# Substitutions in a nanobody against 5-formyltetrahydrofolate cyclo-ligase

The target was 5-formyltetrahydrofolate cyclo-ligase from Terasakiella, an enzyme of folate metabolism. All structures and outcomes described here were predicted by computer, and none was measured at the bench.

Target sequence, possibly one domain of the protein: MLDLDDQKAQLRTKMLFKRKSISLSGQDVRLKETFFSTDLFTDYKKVAAYWPMAGELDVRALLHALSAEGRTCALPIVKKKHAPLVFLHWQTGDVLIKGAHGTQQPEPSVAELIPDLALVPLLGFDQKGGRLGFGGGYYDRTLEAYPQIKTIGVAFDEQEVDHIPMDVFDQKMDWILTPTRVIEIQEES

Starting nanobody sequence: QLQLVESGGGLVQAGGSLRLSCTASGFPLLMGWFRQGPGKEREFVASINRLGSITNYADSVKGRFTISRDNAKNTLYLQMNSLKSEDTAVYYCAATNTYYNLSVLSPSDFDYWGKGTRVTVSS

Residues are numbered sequentially along each chain, without an antibody scheme. The target site combined a largely helical stretch, from E33 to D39, with strand residues W175 and R181 to E184 and loop residues T180 and Q186.

In the starting nanobody, N97, Y99 and N101 paired backbone to backbone with target E184, V182 and T180, respectively, while binder R50 formed a salt bridge with target E184. Each design was made from the best so far, called the working design, and compared with it.

## L51P and Y99F

Together, L51P and Y99F gave much stronger predicted binding than the start. Binder L51 had rested against target D39, and proline touched T38 as well. At binder position 99, phenylalanine gave up tyrosine's hydrogen bond to the target S37 backbone but stayed against S37 and T38.

Binder L29 also moved from target L40 to W175 and V182, and binder N49 gained a hydrogen bond to the target S37 backbone. A rigid proline and a less polar ring may have seated the loops better, though neither could be credited alone. Both were carried forward.

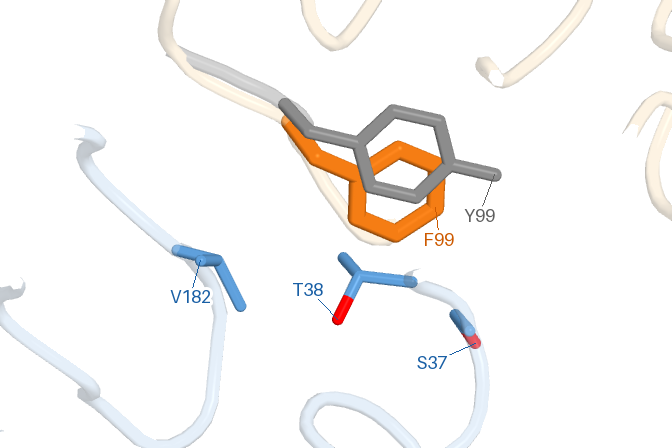
Y99F beside target S37, T38 and V182, with the old side chain gray, the new one orange and target residues blue. The close-ups each come from a single predicted structure, whose polar contacts are dashed; the text follows the consensus of the predictions, so the two can differ.

## I54H

The I54H design ranked far lower. Isoleucine had packed against target S37, which histidine only grazed. Binder R50 lost a salt bridge to target D39, and binder L29 slipped back to target L40. The flat, polar ring probably fitted less well, and a new hydrogen bond from binder S53 to target D39 did not compensate.

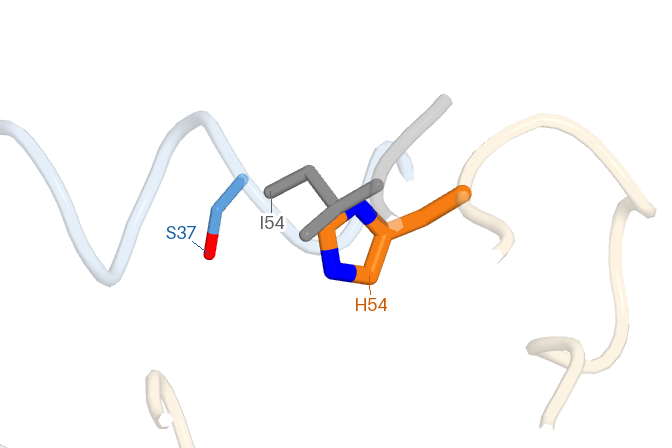
I54H beside target S37.

## R50Y and T98E

Predicted affinity was much lower with R50Y and T98E, and the complex could not be modelled reliably. Binder R50 had formed salt bridges with target D39 and E184, while binder T98 lay against target R181. Glutamate might seem a natural partner for that arginine, but removing a positive charge and adding a negative one plausibly suited this largely acidic site poorly.

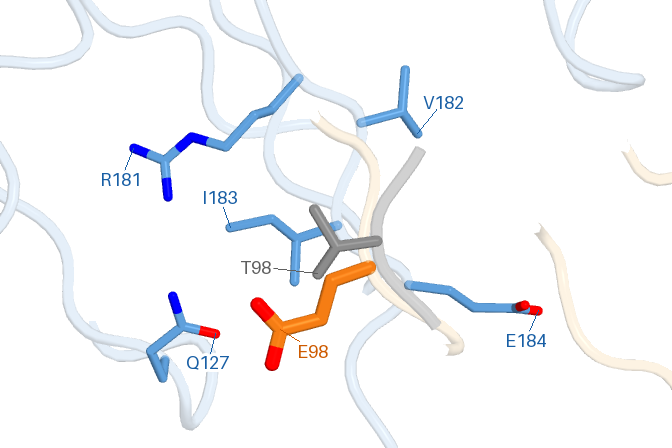
T98E, laid onto the earlier design's pose, near target Q127 and R181 to E184.

## N101G

N101G made predicted binding far weaker and left the nanobody's placement uncertain. Asparagine had hydrogen-bonded to target T34 and packed against T34 and T180. Glycine has no side chain for these contacts, and its flexibility may also have loosened the backbone pairing with target T180.

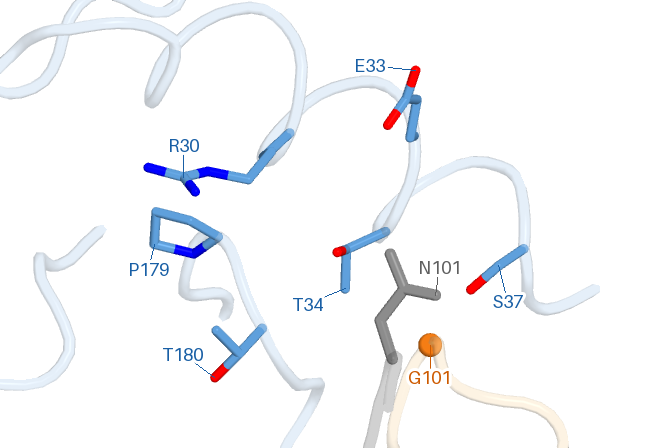
N101G near target E33, T34, S37 and T180.

## R50Y and N97P

Combining R50Y with N97P ranked far lower, with no dependable model of the complex. Tyrosine lacked the charge for salt bridges with target D39 and E184. Proline, which has no backbone amide hydrogen and fits strands poorly, may have disrupted the pairing of binder position 97 with target E184. Either substitution could have been responsible.

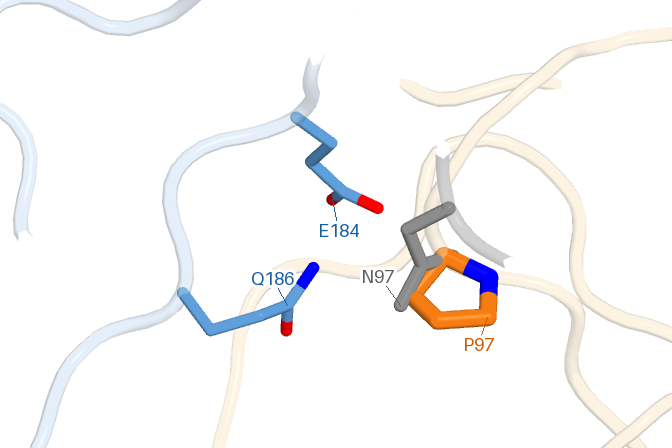
N97P beside target E184 and Q186.

## L29F and F99I

With L29F and F99I, predicted affinity fell sharply, and no trustworthy pose emerged. Binder L29 had nestled against target W175, V182 and E184, and binder F99 against target S37 and T38. Both positions stayed hydrophobic, which suggested that shape mattered: a ring may have crowded position 29, or isoleucine may have covered too little surface at 99.

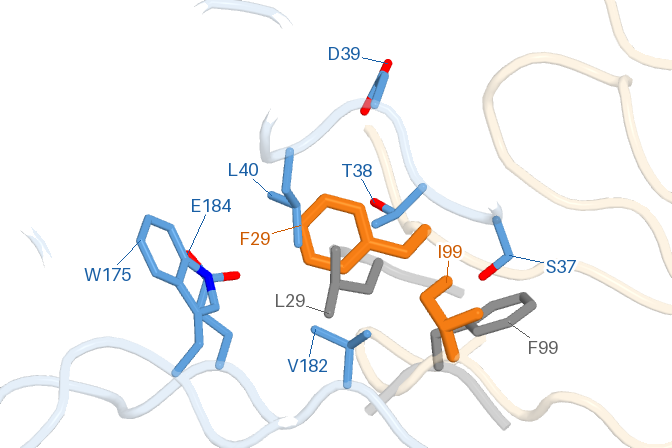
F99I and L29F among target S37, T38, W175, V182 and E184.

## P51L and N101S

The design carrying P51L and N101S ranked lower. Serine preserved the hydrogen bond to target T34 and added one to the T180 backbone. Leucine, however, lost proline's contact with target T38, while binder L29 returned to target L40 and binder N49 switched from target S37 to D39. This resemblance to the starting interface hinted at the loss of proline as a cause, without isolating it.

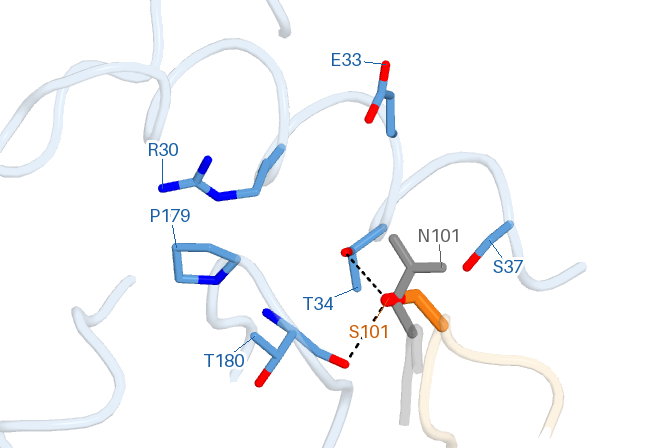
N101S near target E33, T34, S37 and T180.

## N97S and F99Y

Predicted binding was weaker after N97S and F99Y. Both positions kept their backbone pairing, but the shorter serine no longer reached target Q186. Tyrosine packed much as phenylalanine had, with no hydrogen bond from its hydroxyl to the target. Binder R50 lost its salt bridge to target E184, and binder L29 left target W175 and V182, so the effects seemed to spread beyond the substituted loop.

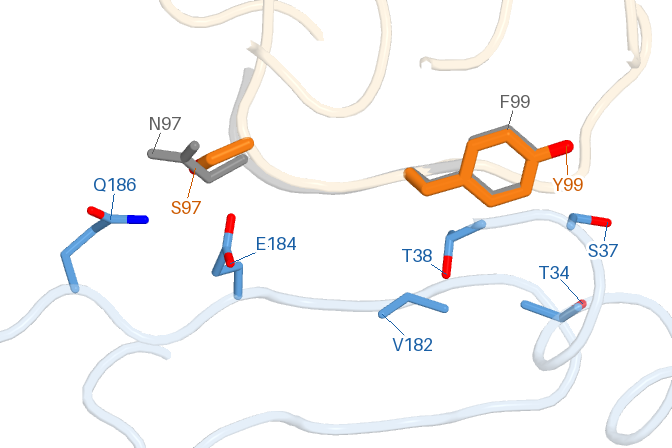
F99Y and N97S with target S37, T38, V182, E184 and Q186.

## N101D

N101D ranked far below the working design, and its binding mode could not be predicted with confidence. Aspartate is nearly the same shape as asparagine, but its side chain is negative and cannot donate a hydrogen bond. It may have partnered target T34 less well or been repelled by nearby target E33.

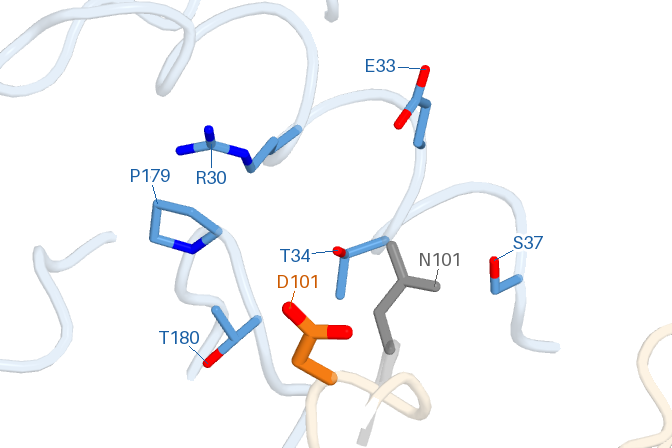
N101D, laid onto the earlier design's pose, near target R30, E33, T34 and T180.

## N97H

Predicted affinity was higher with N97H. Histidine retained the backbone pairing with target E184 and the packing against Q186, and it added a hydrogen bond to Q186 that asparagine lacked in the working design. The larger polar ring probably met this glutamine more favorably. H97 joined P51 and F99 in the working design.

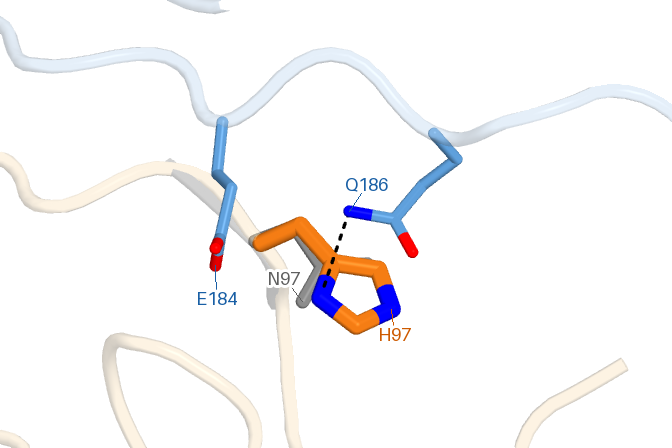
N97H beside target E184 and Q186.

## S103K

The S103K design ranked higher and became the working design. Neither serine nor lysine made a lasting contact with the target, so the contacts did not explain the gain. Longer-range attraction between lysine and the acidic site was one untested possibility.

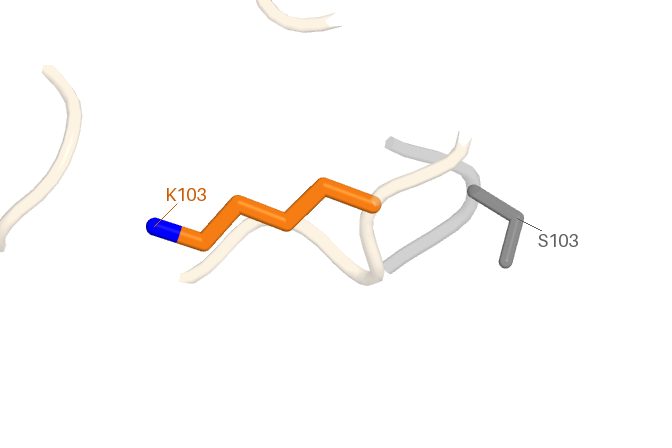
S103K, with the old binder laid onto the new pose and no target residue close enough to draw.

## P51L and H97N

Reverting two positions through P51L and H97N made predicted binding much weaker. Here asparagine made the same contacts as histidine, including the hydrogen bond to target Q186, so that bond alone was unlikely to explain histidine's earlier advantage.

Leucine again lost target T38, binder L29 withdrew from target W175 and V182, and binder N49 released the target S37 backbone. The recurring pattern suggested that P51 organized neighboring contacts, although its share of the drop remained unknown.

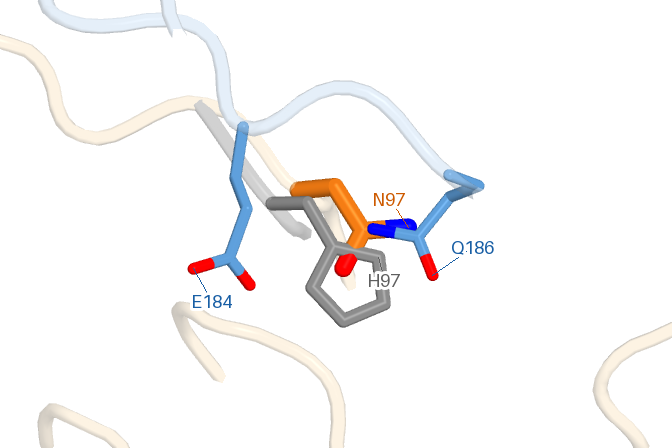
H97N beside target E184 and Q186.

## R50I

R50I gave far lower predicted affinity. The salt bridges to target D39 and E184 vanished, and isoleucine found no stable contact in their place. Binder L29, N49 and P51 also lost contacts with target W175, S37 and T38, respectively. This single substitution supported the idea that arginine's reach and charge anchored the loop, in keeping with both R50Y designs.

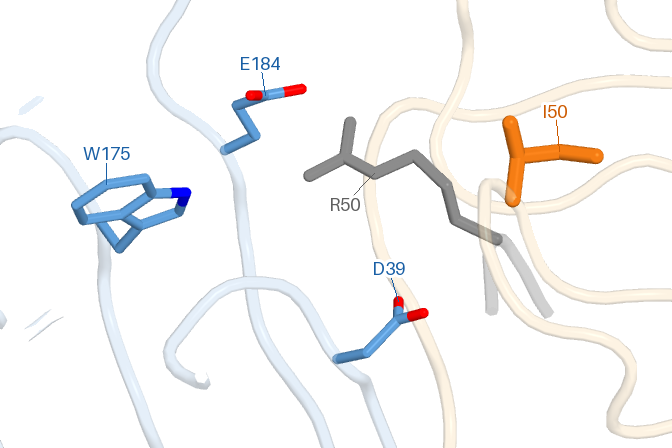
R50I with target D39, W175 and E184.

## N101K

With N101K, the design ranked much lower. Lysine gained a salt bridge to target E33 and lay along E33, T34 and S37, but it gave up the hydrogen bond to T34. Binder L29, P51 and I54 came away from target W175, T38 and S37, respectively. Accommodating the long side chain apparently cost more than the salt bridge returned.

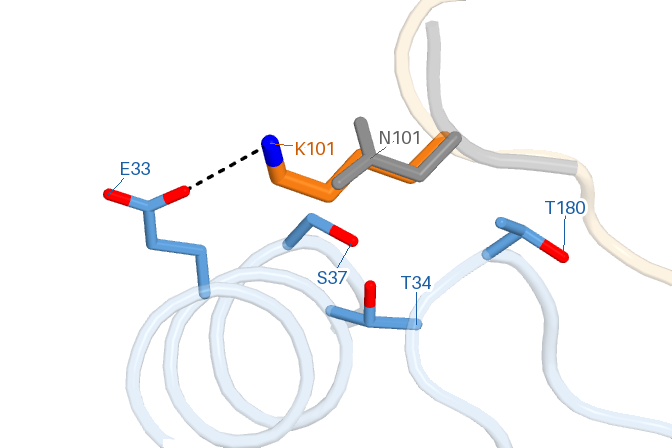
N101K with target E33, T34, S37 and T180.

## T98Y

Predicted binding weakened greatly with T98Y, and the nanobody could not be placed reliably. Threonine had rested against target R181, between binder residues that paired with the target strand. A bulky ring may not have fitted there. Threonine's preference for extended backbones may also have mattered, consistent with the design containing T98E.

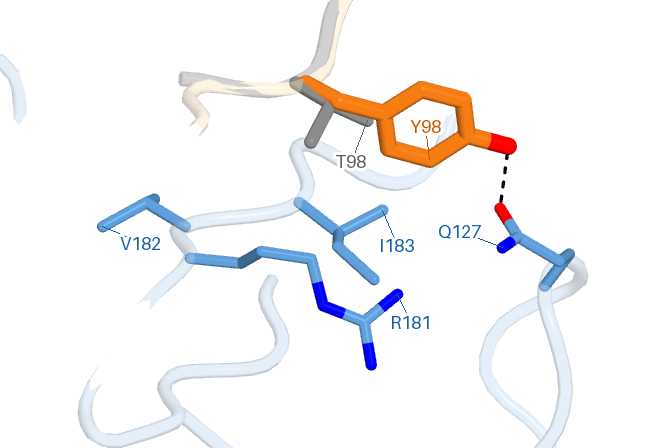
T98Y near target Q127, R181, V182 and I183.

## L29I and N49Y

The pair L29I and N49Y ranked lower. Isoleucine touched target L40 instead of W175, V182 and E184, while tyrosine lost asparagine's hydrogen bond to the target S37 backbone and made no persistent contact. Binder R50, P51 and I54 lost contacts too. Altered branching at 29, added bulk at 49, or both may have unsettled the loops.

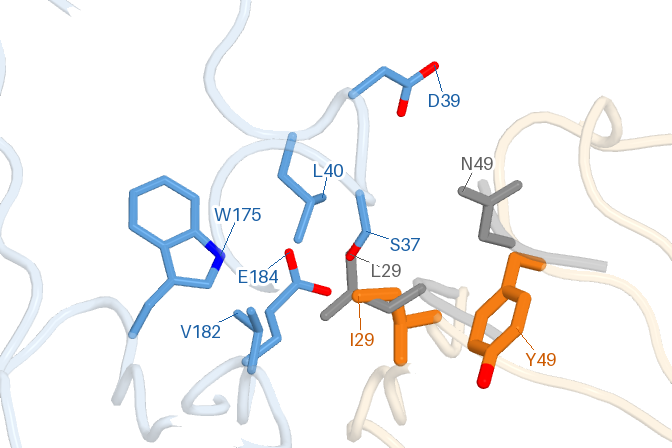
L29I and N49Y among target S37, L40, W175, V182 and E184.

## L29R

L29R lowered predicted affinity steeply and yielded no convincing bound structure. Although target D39 and E184 offered negative charges nearby, leucine's partners had included the nonpolar target W175 and V182. A long, charged side chain probably matched that patch poorly.

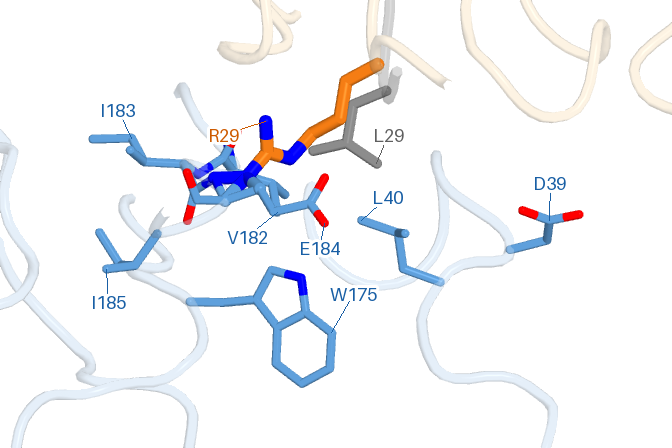
L29R near target D39, L40, W175, V182 and E184.

## F27K and N101Q

F27K with N101Q gave weaker predicted binding. Binder F27 had only brushed target E184, and lysine held no steady contact. Glutamine kept the backbone pairing with target T180 but hydrogen-bonded to S37 instead of T34. Binder N49 lost its own bond to target S37, and binder L29 shifted to target L40. Glutamine's extra length may have prompted this rearrangement, though F27K could also have contributed.

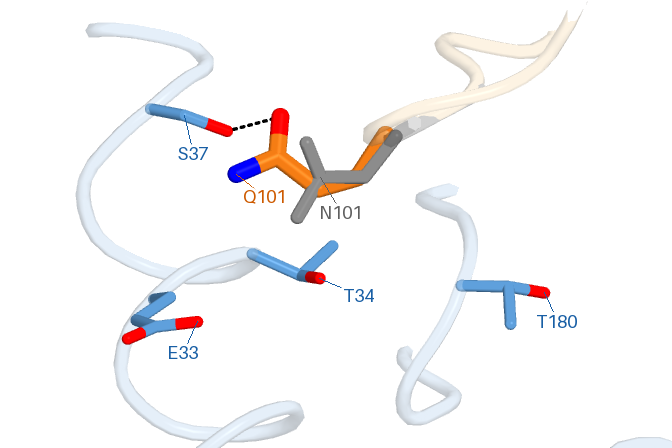
N101Q with target E33, T34, S37 and T180.

## The final design: L51P, N97H, Y99F and S103K

The best design carried L51P, N97H, Y99F and S103K. It ranked far higher than the start, and its interface was predicted with confidence.

Final sequence: QLQLVESGGGLVQAGGSLRLSCTASGFPLLMGWFRQGPGKEREFVASINRPGSITNYADSVKGRFTISRDNAKNTLYLQMNSLKSEDTAVYYCAATHTFYNLKVLSPSDFDYWGKGTRVTVSS

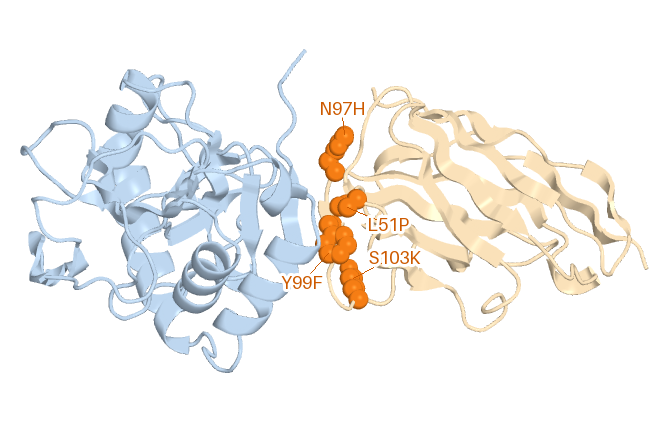
The whole final complex, with the target pale blue, the binder pale orange and side chains that differ from the start as orange spheres.

## What this target wants from a binder

The predictions favored a binder loop whose positions 97, 99 and 101 paired with the backbone of target E184, V182 and T180. Its preferred side chains were histidine at 97 against target Q186, compact threonine at 98 alongside Y100 against target R181, phenylalanine at 99 over target S37 and T38, and neutral asparagine at 101 bonding to target T34.

Around that loop, they favored leucine at binder position 29 on target W175 and V182, arginine at 50 between target D39 and E184, and proline at 51 against target T38 and D39. Binder N49 and I54 held target S37, and lysine at 103 helped without a steady contact. The preferences at 49, 51 and 99 rested only on paired substitutions.

The predictions argued against removing the positive charge at binder position 50, adding one at 29, or placing histidine at 54, tyrosine at 98, or glycine or a charged residue at 101. Lower-ranked designs often gained a new polar contact while binder L29 lost its place on target W175, so preserving the fit of the whole interface appeared to matter more than adding any one bond.